# Side-chain changes in a minibinder against alkylmercury lyase

Target, alkylmercury lyase: MADTQTLDKAYHVLLSHVVETGQAHYSDLATGLGCSMEEARQLLHDLVEAAPFGIRLNPETDFIATFTPFSLIPTPCRITVDGQQKWFGV

Starting binder: SNESPEERRIRILIANFKLFIEVVRKFIAKPDASLKEFADVMFDVLKDHISKKKLDKAKKRVKEIIEDKSLTLIKKKAAILQAVADQIFAN

The two are predicted to dock like this:
């Protein structure tokens, strides 16, 4: 389990990507934190355990499906912001 | 205006979503800020865009979250964002 400071940095990296692009993946952690893809993937799983109500993954790919209150997969509530579609599921 | 009830509902939803995005952008701009500093910045953004009743509900819930010693920092941050979203999107 990564320490709290590392988990907090990871949370902010992913949240920034969700807000700005509507998507987030553990490769964003590798880029944002300067670690390997395997370290980033493990860190994503550590973060999911630390925030179990906030993040859900696609179990086959580890793509982020939910980053509460955002949905990164289609929902009935679809909005276009800054030329990008976002899904909201609260 | 010639706006239908459905068009009005969609316009309000878009405005609320843009407001929430602005709140989150303030949050991520200073990742090292304390939870109190983060909350104060969020409430400053919200005060002119949601009712006083909604703002007071958000402030009460956020204070409870900050003071909850059973929550880790990440859980507090996620819960605070959810509490703000709940009030922005409440009818």
């Amino acid at each position: 389990m990564a320490d709290t400071q590392t988990l907090d940095k990871a949370y902010h990296v992913l949240l920034s990507h969700v807000v700005e692009t509507g998507q987030a993946h553990y490769s964003d952690l590798a880029t944002g934190l300067g670690c390997s893809m395997e370290e980033a993937r493990q860190l994503l799983h550590d973060l999911v355990e630390a925030a179990p109500f906030g993040i859900r993954l696609n179990p086959e790919t580890d793509f982020i499906a939910t980053f509460t209150p955002f949905s990164l997969i289609p929902t009935p509530c679809r909005i276009t912001v800054d030329g990008q579609q976002k899904w909201f599921g609260v | 205006s010639n706006e239908s009830p459905e068009e009005r509902r969609i316009r309000i939803l878009i405005a609320n979503f843009k407001l929430f995005i602005e709140v989150v952008r303030k949050f991520i701009a200073k990742p090292d800020a304390s939870l109190k500093e983060f909350a104060d910045v969020m409430f400053d953004v919200l005060k002119d865009h949601i009712s006083k009743k909604k703002l007071d509900k958000a402030k009460k819930r956020v204070k409870e979250i900050i003071e909850d010693k059973s929550l880790t920092l990440i859980k507090k941050k996620a819960a605070i964002l959810q509490a703000v979203a709940d009030q922005i999107f409440a009818n």

All structures and outcomes here are computed predictions, not measurements.

## Round 1: p.Leu13Ser, p.Phe20Tyr

In binder helix 1, Leu13 touches target Ile79, and Phe20 touches target Pro69 and Phe70. What do serine and tyrosine do here?

Prediction: The ranking is essentially unchanged, so the start remains the running best. Tyr20 keeps its partners while Ser13 loses Ile79, suggesting that contact is dispensable.

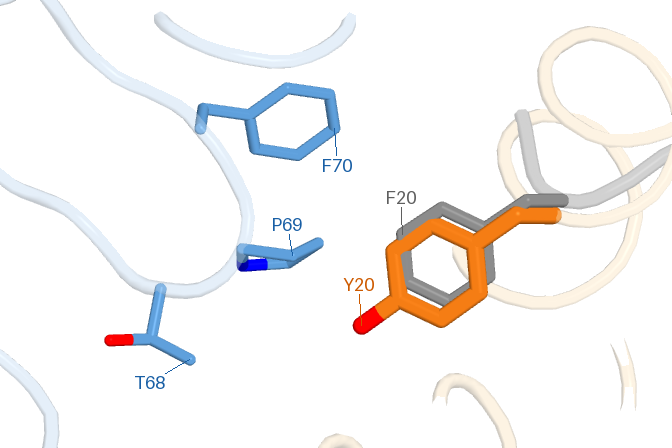
The p.Phe20Tyr change, old side chain gray and new orange, with target Thr68, Pro69 and Phe70 in blue. Dashes in these pictures mark polar contacts in a single prediction; the text counts only contacts that most of the models share.

## Round 2: p.Pro31Leu

Pro31, in a binder loop, rests against target His12. How does leucine compare?

Prediction: It ranks about level and is not kept. Leu31 reaches target Lys9 as well as His12, but the extra contact seems worth little.

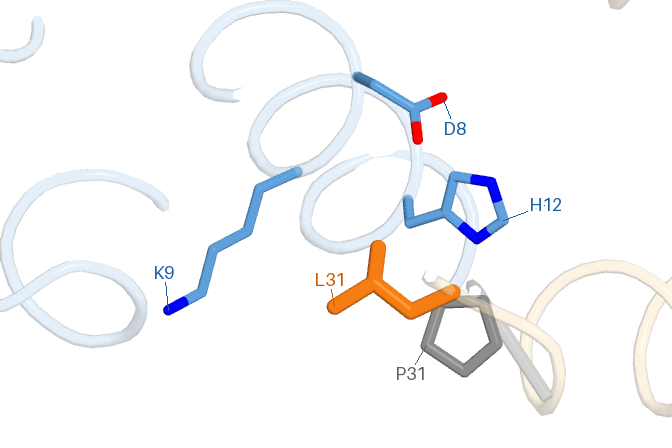
The p.Pro31Leu change beside target Asp8, Lys9 and His12.

## Round 3: p.Arg25His, p.Ala79Met, p.Leu81Tyr

Binder Arg25 forms salt bridges with target Glu20 and Asp82. In binder helix 4, Ala79 has no steady partner and Leu81 meets target Leu15. What follows from replacing all three?

Prediction: The variant ranks far worse, with no reliable placement on the target. Lost charge pairing or crowding could be responsible.

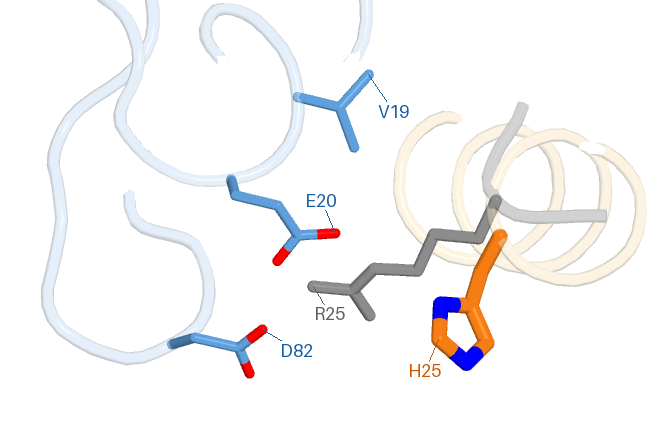
The p.Arg25His change overlaid on the earlier pose, near target Val19, Glu20 and Asp82.

## Round 4: p.Phe17Met, p.Phe27Gln, p.Leu81Pro

Binder Phe17 nestles among target Phe70, Ile79, Val81, Lys86 and Phe88. Binder Phe27 covers target Tyr11, His12 and Leu15, the last shared with binder Leu81. How do methionine, glutamine and proline fare?

Prediction: Together they score far below the running best, and the binding mode is uncertain. Proline may disrupt helix 4, though two aromatic rings also disappear.

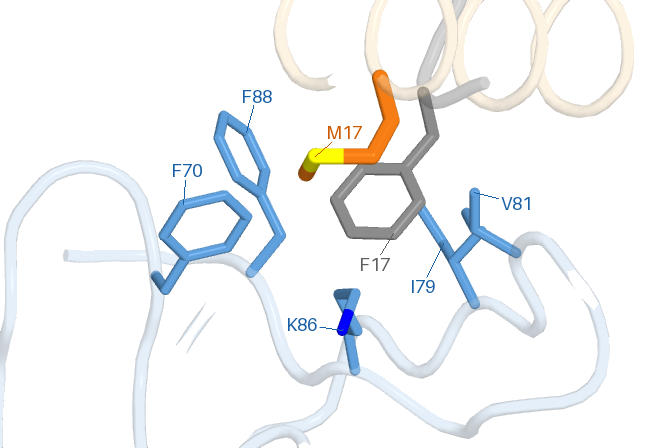
The p.Phe17Met change among target Phe70, Ile79, Val81, Lys86 and Phe88.

## Round 5: p.Phe17Met, p.Val24Pro, p.Phe27Tyr

Between those same phenylalanines, binder Val24 touches target Leu15 and Val19. What if it becomes proline, flanked by Met17 and Tyr27?

Prediction: This design is far inferior by the score and has no dependable pose. Proline lacks the amide hydrogen a helix needs, making it a plausible but unproven cause.

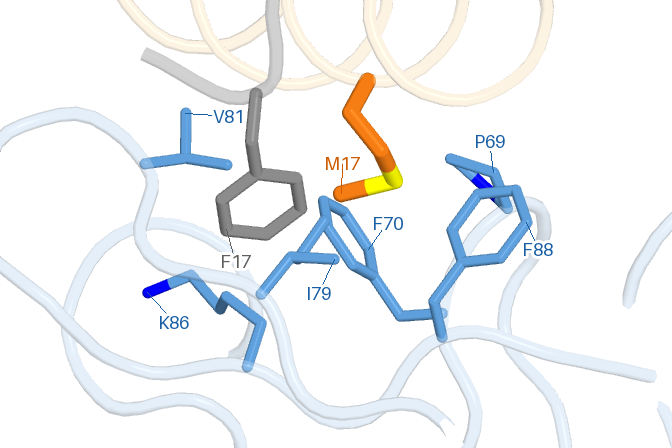
The p.Phe17Met change with target Pro69, Phe70, Ile79, Val81, Lys86 and Phe88.

## Round 6: p.Phe20Trp, p.Arg25Ala

Binder Phe20, against target Pro69 and Phe70, grows, while binder Arg25, paired with target Glu20 and Asp82, shrinks. What results?

Prediction: The pair ranks worse, leaving the contacts uncertain. Tryptophan may be too bulky, and alanine cannot form salt bridges.

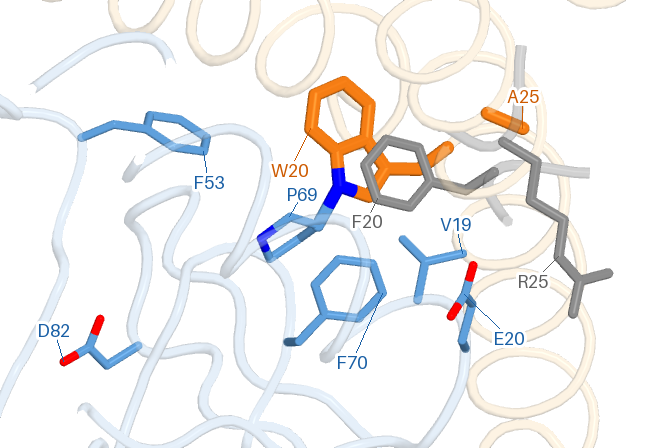
The p.Phe20Trp and p.Arg25Ala changes near target Glu20, Pro69, Phe70 and Asp82.

## Round 7: p.Lys77Tyr

In binder helix 4, Lys77 makes a salt bridge to target Asp8, lies along Tyr11 and hydrogen-bonds to His12. What does tyrosine do in its place?

Prediction: Modelled binding is greatly reduced, and no clear pose emerges. A neutral, rigid ring probably cannot replace a flexible chain with a positive tip.

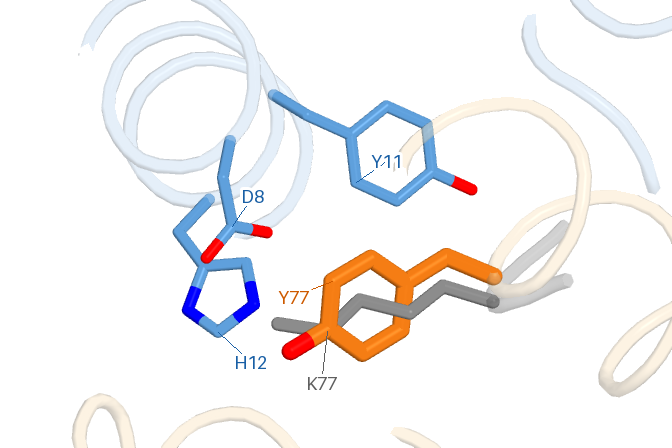
The p.Lys77Tyr change beside target Asp8, Tyr11 and His12.

## Round 8: p.Leu13Ile, p.Val24Tyr, p.Phe27Ala

Binder Leu13 contacts target Ile79, while binder Val24 and Phe27 share the patch around target Leu15. How does redistributing their bulk play out?

Prediction: The design scores far below the running best and cannot be placed confidently. Tyr24 may crowd the patch while Ala27 leaves a gap.

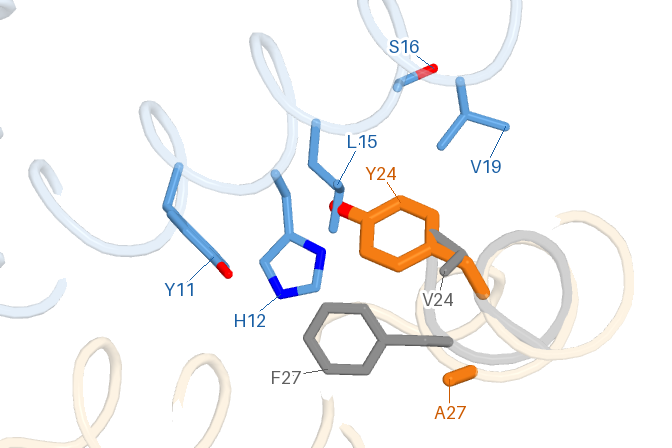
The p.Val24Tyr and p.Phe27Ala changes overlaid on the earlier pose, near target Tyr11, His12, Leu15 and Val19.

## Round 9: p.Ile74Met, p.Ala79Asp, p.Leu81Ser

Binder Ile74 fits against target Leu7, Tyr11 and Leu47, and binder Leu81 against target Leu15; binder Ala79 lacks a steady contact. What does a more polar helix 4 bring?

Prediction: The combination is predicted to be strongly deleterious, with no trustworthy pose. Aspartate and serine probably suit this largely nonpolar surface poorly, but no change is isolated.

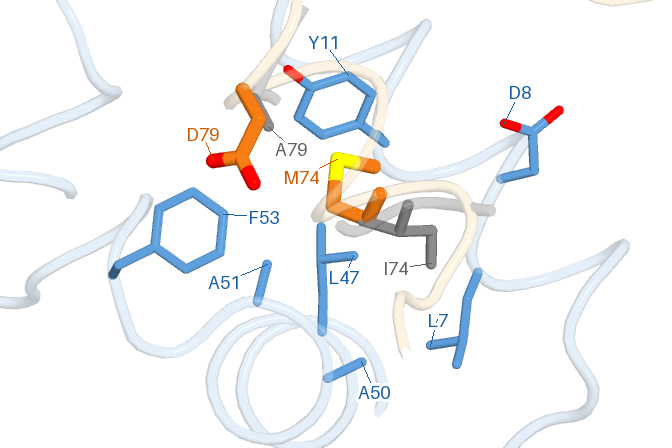
The p.Ile74Met and p.Ala79Asp changes overlaid on the earlier pose, near target Leu7, Tyr11, Leu47 and Phe53.

## Round 10: p.Phe89Asp

Near the binder's C-terminus, Phe89 leans on target Phe88. How does an acid compare?

Prediction: The change is about neutral and is not kept. Asp89 loses the contact, while binder Leu73 and Lys75 reach target Thr4 and Ala50, respectively. The ring appears optional.

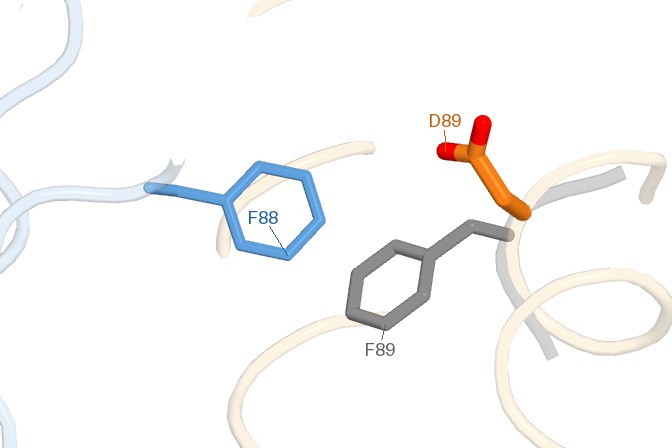
The p.Phe89Asp change beside target Phe88.

## Round 11: p.Lys77Ala

What happens when binder Lys77, the partner of target Asp8, Tyr11 and His12, is trimmed to alanine?

Prediction: It ranks far worse, without a credible pose. Since both small and large replacements lose, the likely cause is the missing lysine interactions.

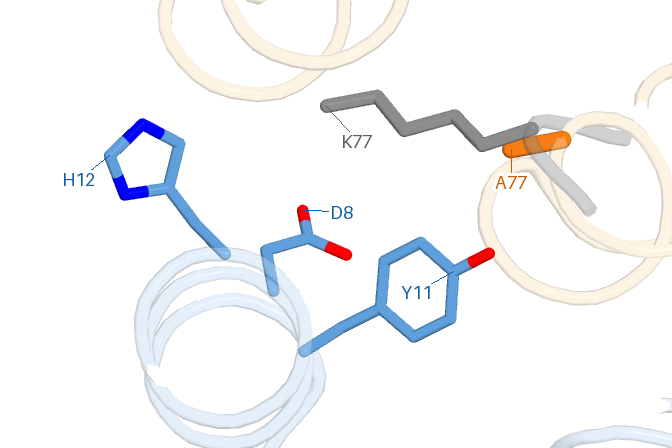
The p.Lys77Ala change facing target Asp8, Tyr11 and His12.

## Round 12: p.Ile28Lys

Late in binder helix 1, Ile28 sits on target Leu15 and Ser16. What is the effect of a charge here?

Prediction: Computed binding is reduced, and the arrangement is unsettled. Target Leu15 presumably prefers a nonpolar neighbor.

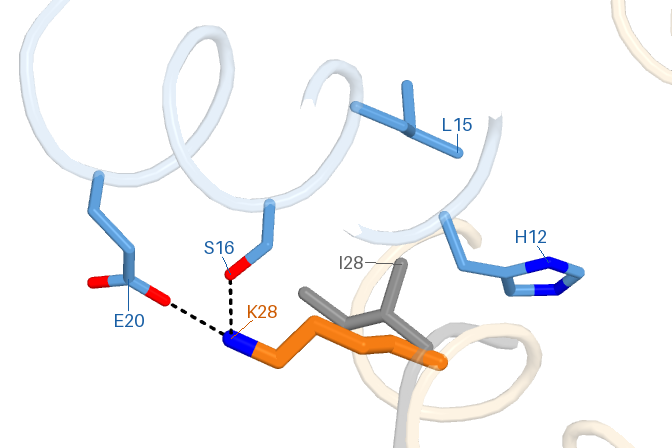
The p.Ile28Lys change near target His12, Leu15, Ser16 and Glu20.

## Round 13: p.Ala15Lys

Ala15, in binder helix 1, has no lasting target contact. How does lysine fare there?

Prediction: Expected binding is roughly unchanged, and the start is retained. Lys15 also finds no partner, probably pointing into solvent, although binder Phe27 slips off target Tyr11.

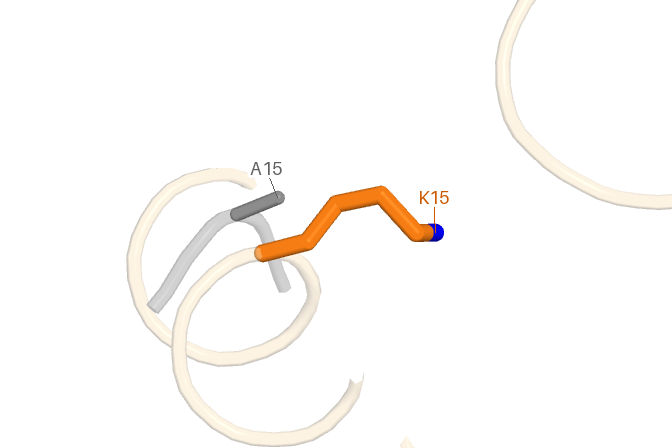
The p.Ala15Lys change, with no target residue close enough to draw.

## Round 14: p.Phe20Leu

Binder Phe20 presents its ring to target Pro69 and Phe70. What does a smaller, branched side chain do?

Prediction: It ranks far better and becomes the running best. Leu20 keeps both partners; binder Val24 gains target Phe70, binder Arg25 gains target Val19, and binder Leu73 gains target Thr4. Binder Phe27 and Phe89 release target Tyr11 and Phe88, respectively. Leucine may let helix 1 settle more snugly than an aromatic ring allows.

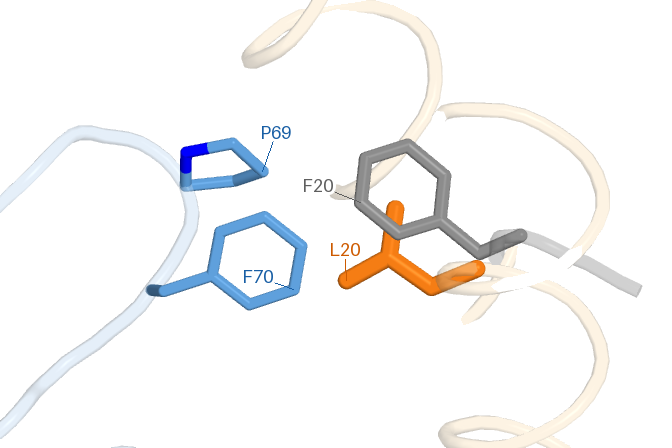
The p.Phe20Leu change against target Pro69 and Phe70.

## Round 15: p.Phe17Tyr, p.Ile28Phe, p.Ala85Gly

In the Leu20 binder, Phe17 touches target Ile79 and Phe88, Ile28 touches target Leu15 and Ser16, and Ala85 touches target Pro69. How does replacing them rank?

Prediction: The variant is inferior by the score and is dropped. Tyr17 meets target Phe70, Ile79, Val81 and Lys86, and Phe28 adds target His12 and Val19. However, Gly85 loses Pro69, and binder Phe27 and Pro31 lose target Leu15 and His12, respectively. Glycine may loosen helix 4, or Phe28 may displace its neighbors.

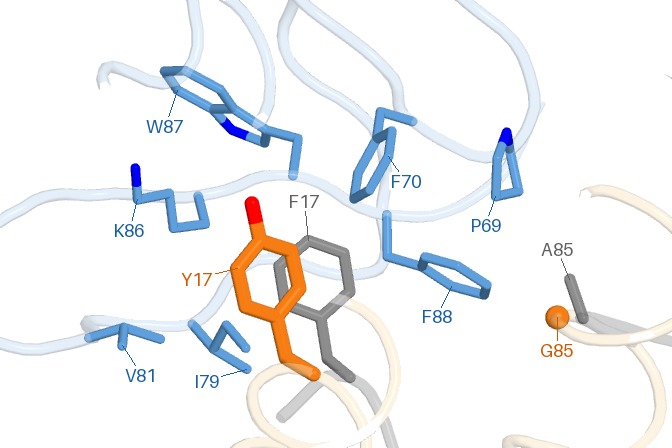
The p.Phe17Tyr and p.Ala85Gly changes near target Pro69, Phe70, Ile79, Val81, Lys86 and Phe88.

## Round 16: p.Phe17Tyr, p.Lys75Gly

Binder Phe17 still lies on target Ile79 and Phe88, while Lys75, early in binder helix 4, only grazes target Ala50 through Phe53. What comes of this pairing?

Prediction: Modelled binding is improved, and both changes are carried forward. Tyr17 again meets target Phe70, Ile79, Val81 and Lys86, while Gly75 stays marginal. Binder Ile14 and Ile21 gain target Val81 and Val19, respectively, and binder Thr72 hydrogen-bonds to the target's Ala50 backbone, though binder Gln82 leaves target Thr68. Broader packing by tyrosine or room freed by glycine could explain the gain.

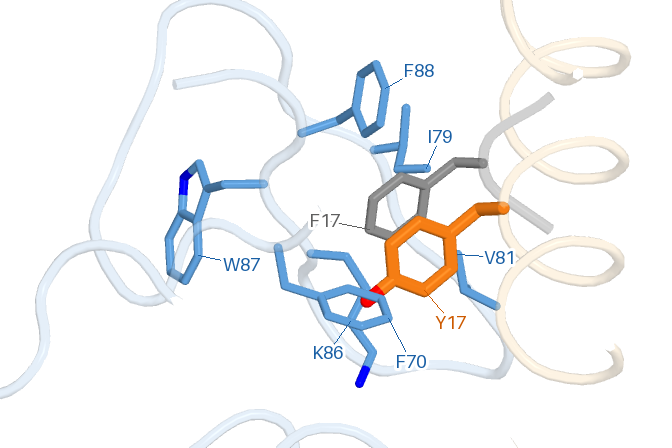
The p.Phe17Tyr change among target Phe70, Ile79, Val81, Lys86, Trp87 and Phe88.

## Round 17: p.Ile10Asn, p.Ile14Glu, p.Phe38Gln

Binder Ile14 touches target Ile79 and Val81; Ile10, a turn earlier, and Phe38, in binder helix 2, have no steady target partners. What if all three turn polar?

Prediction: The design scores above the running best and replaces it. Asn10 and Glu14 hydrogen-bond to the target backbone at Thr80 and Asp82, respectively, and Glu14 keeps Val81. Binder Ile28 gains packing and a backbone hydrogen bond with target His12, and binder Gln82 regains target Thr68, while binder Phe27 and Pro31 disengage. The new bonds may outweigh repulsion between Glu14 and target Asp82, but no single change can be credited.

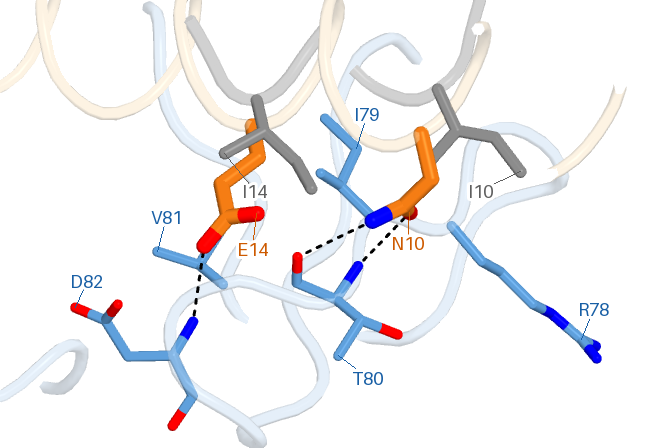
The p.Ile14Glu and p.Ile10Asn changes along target Arg78 through Asp82.

## The resulting design

The overall best ranks far better than the start and has a confidently predicted interface. It carries p.Ile10Asn, p.Ile14Glu, p.Phe17Tyr, p.Phe20Leu, p.Phe38Gln and p.Lys75Gly.

Final binder: SNESPEERRNRILEANYKLLIEVVRKFIAKPDASLKEQADVMFDVLKDHISKKKLDKAKKRVKEIIEDKSLTLIGKKAAILQAVADQIFAN

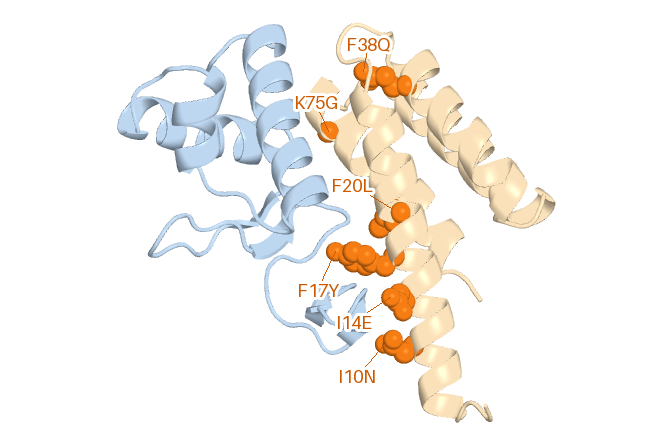
The final complex, target pale blue and binder pale orange, with side chains that differ from the start as orange spheres.

## What this target wants

The predictions most clearly favor lysine at binder position 77, against target Asp8 and Tyr11, and leucine rather than an aromatic ring at 20, against target Pro69 and Phe70. They also favor nonpolar Ile28 over lysine beside target Leu15.

Combined changes give weaker support to the binder's aliphatic Val24, Ile74 and Leu81, to Arg25 opposite target Glu20, to Tyr17 by target Phe70 and Val81, and to polar side chains at 10 and 14 that reach the target backbone. Binder positions 13, 15, 31 and 89 tolerate the substitutions seen in the neutral rounds.

The predictions disfavor removing Lys77, and also combinations that put proline into an interface helix, place tyrosine at 24 or 81, or make 79 and 81 polar.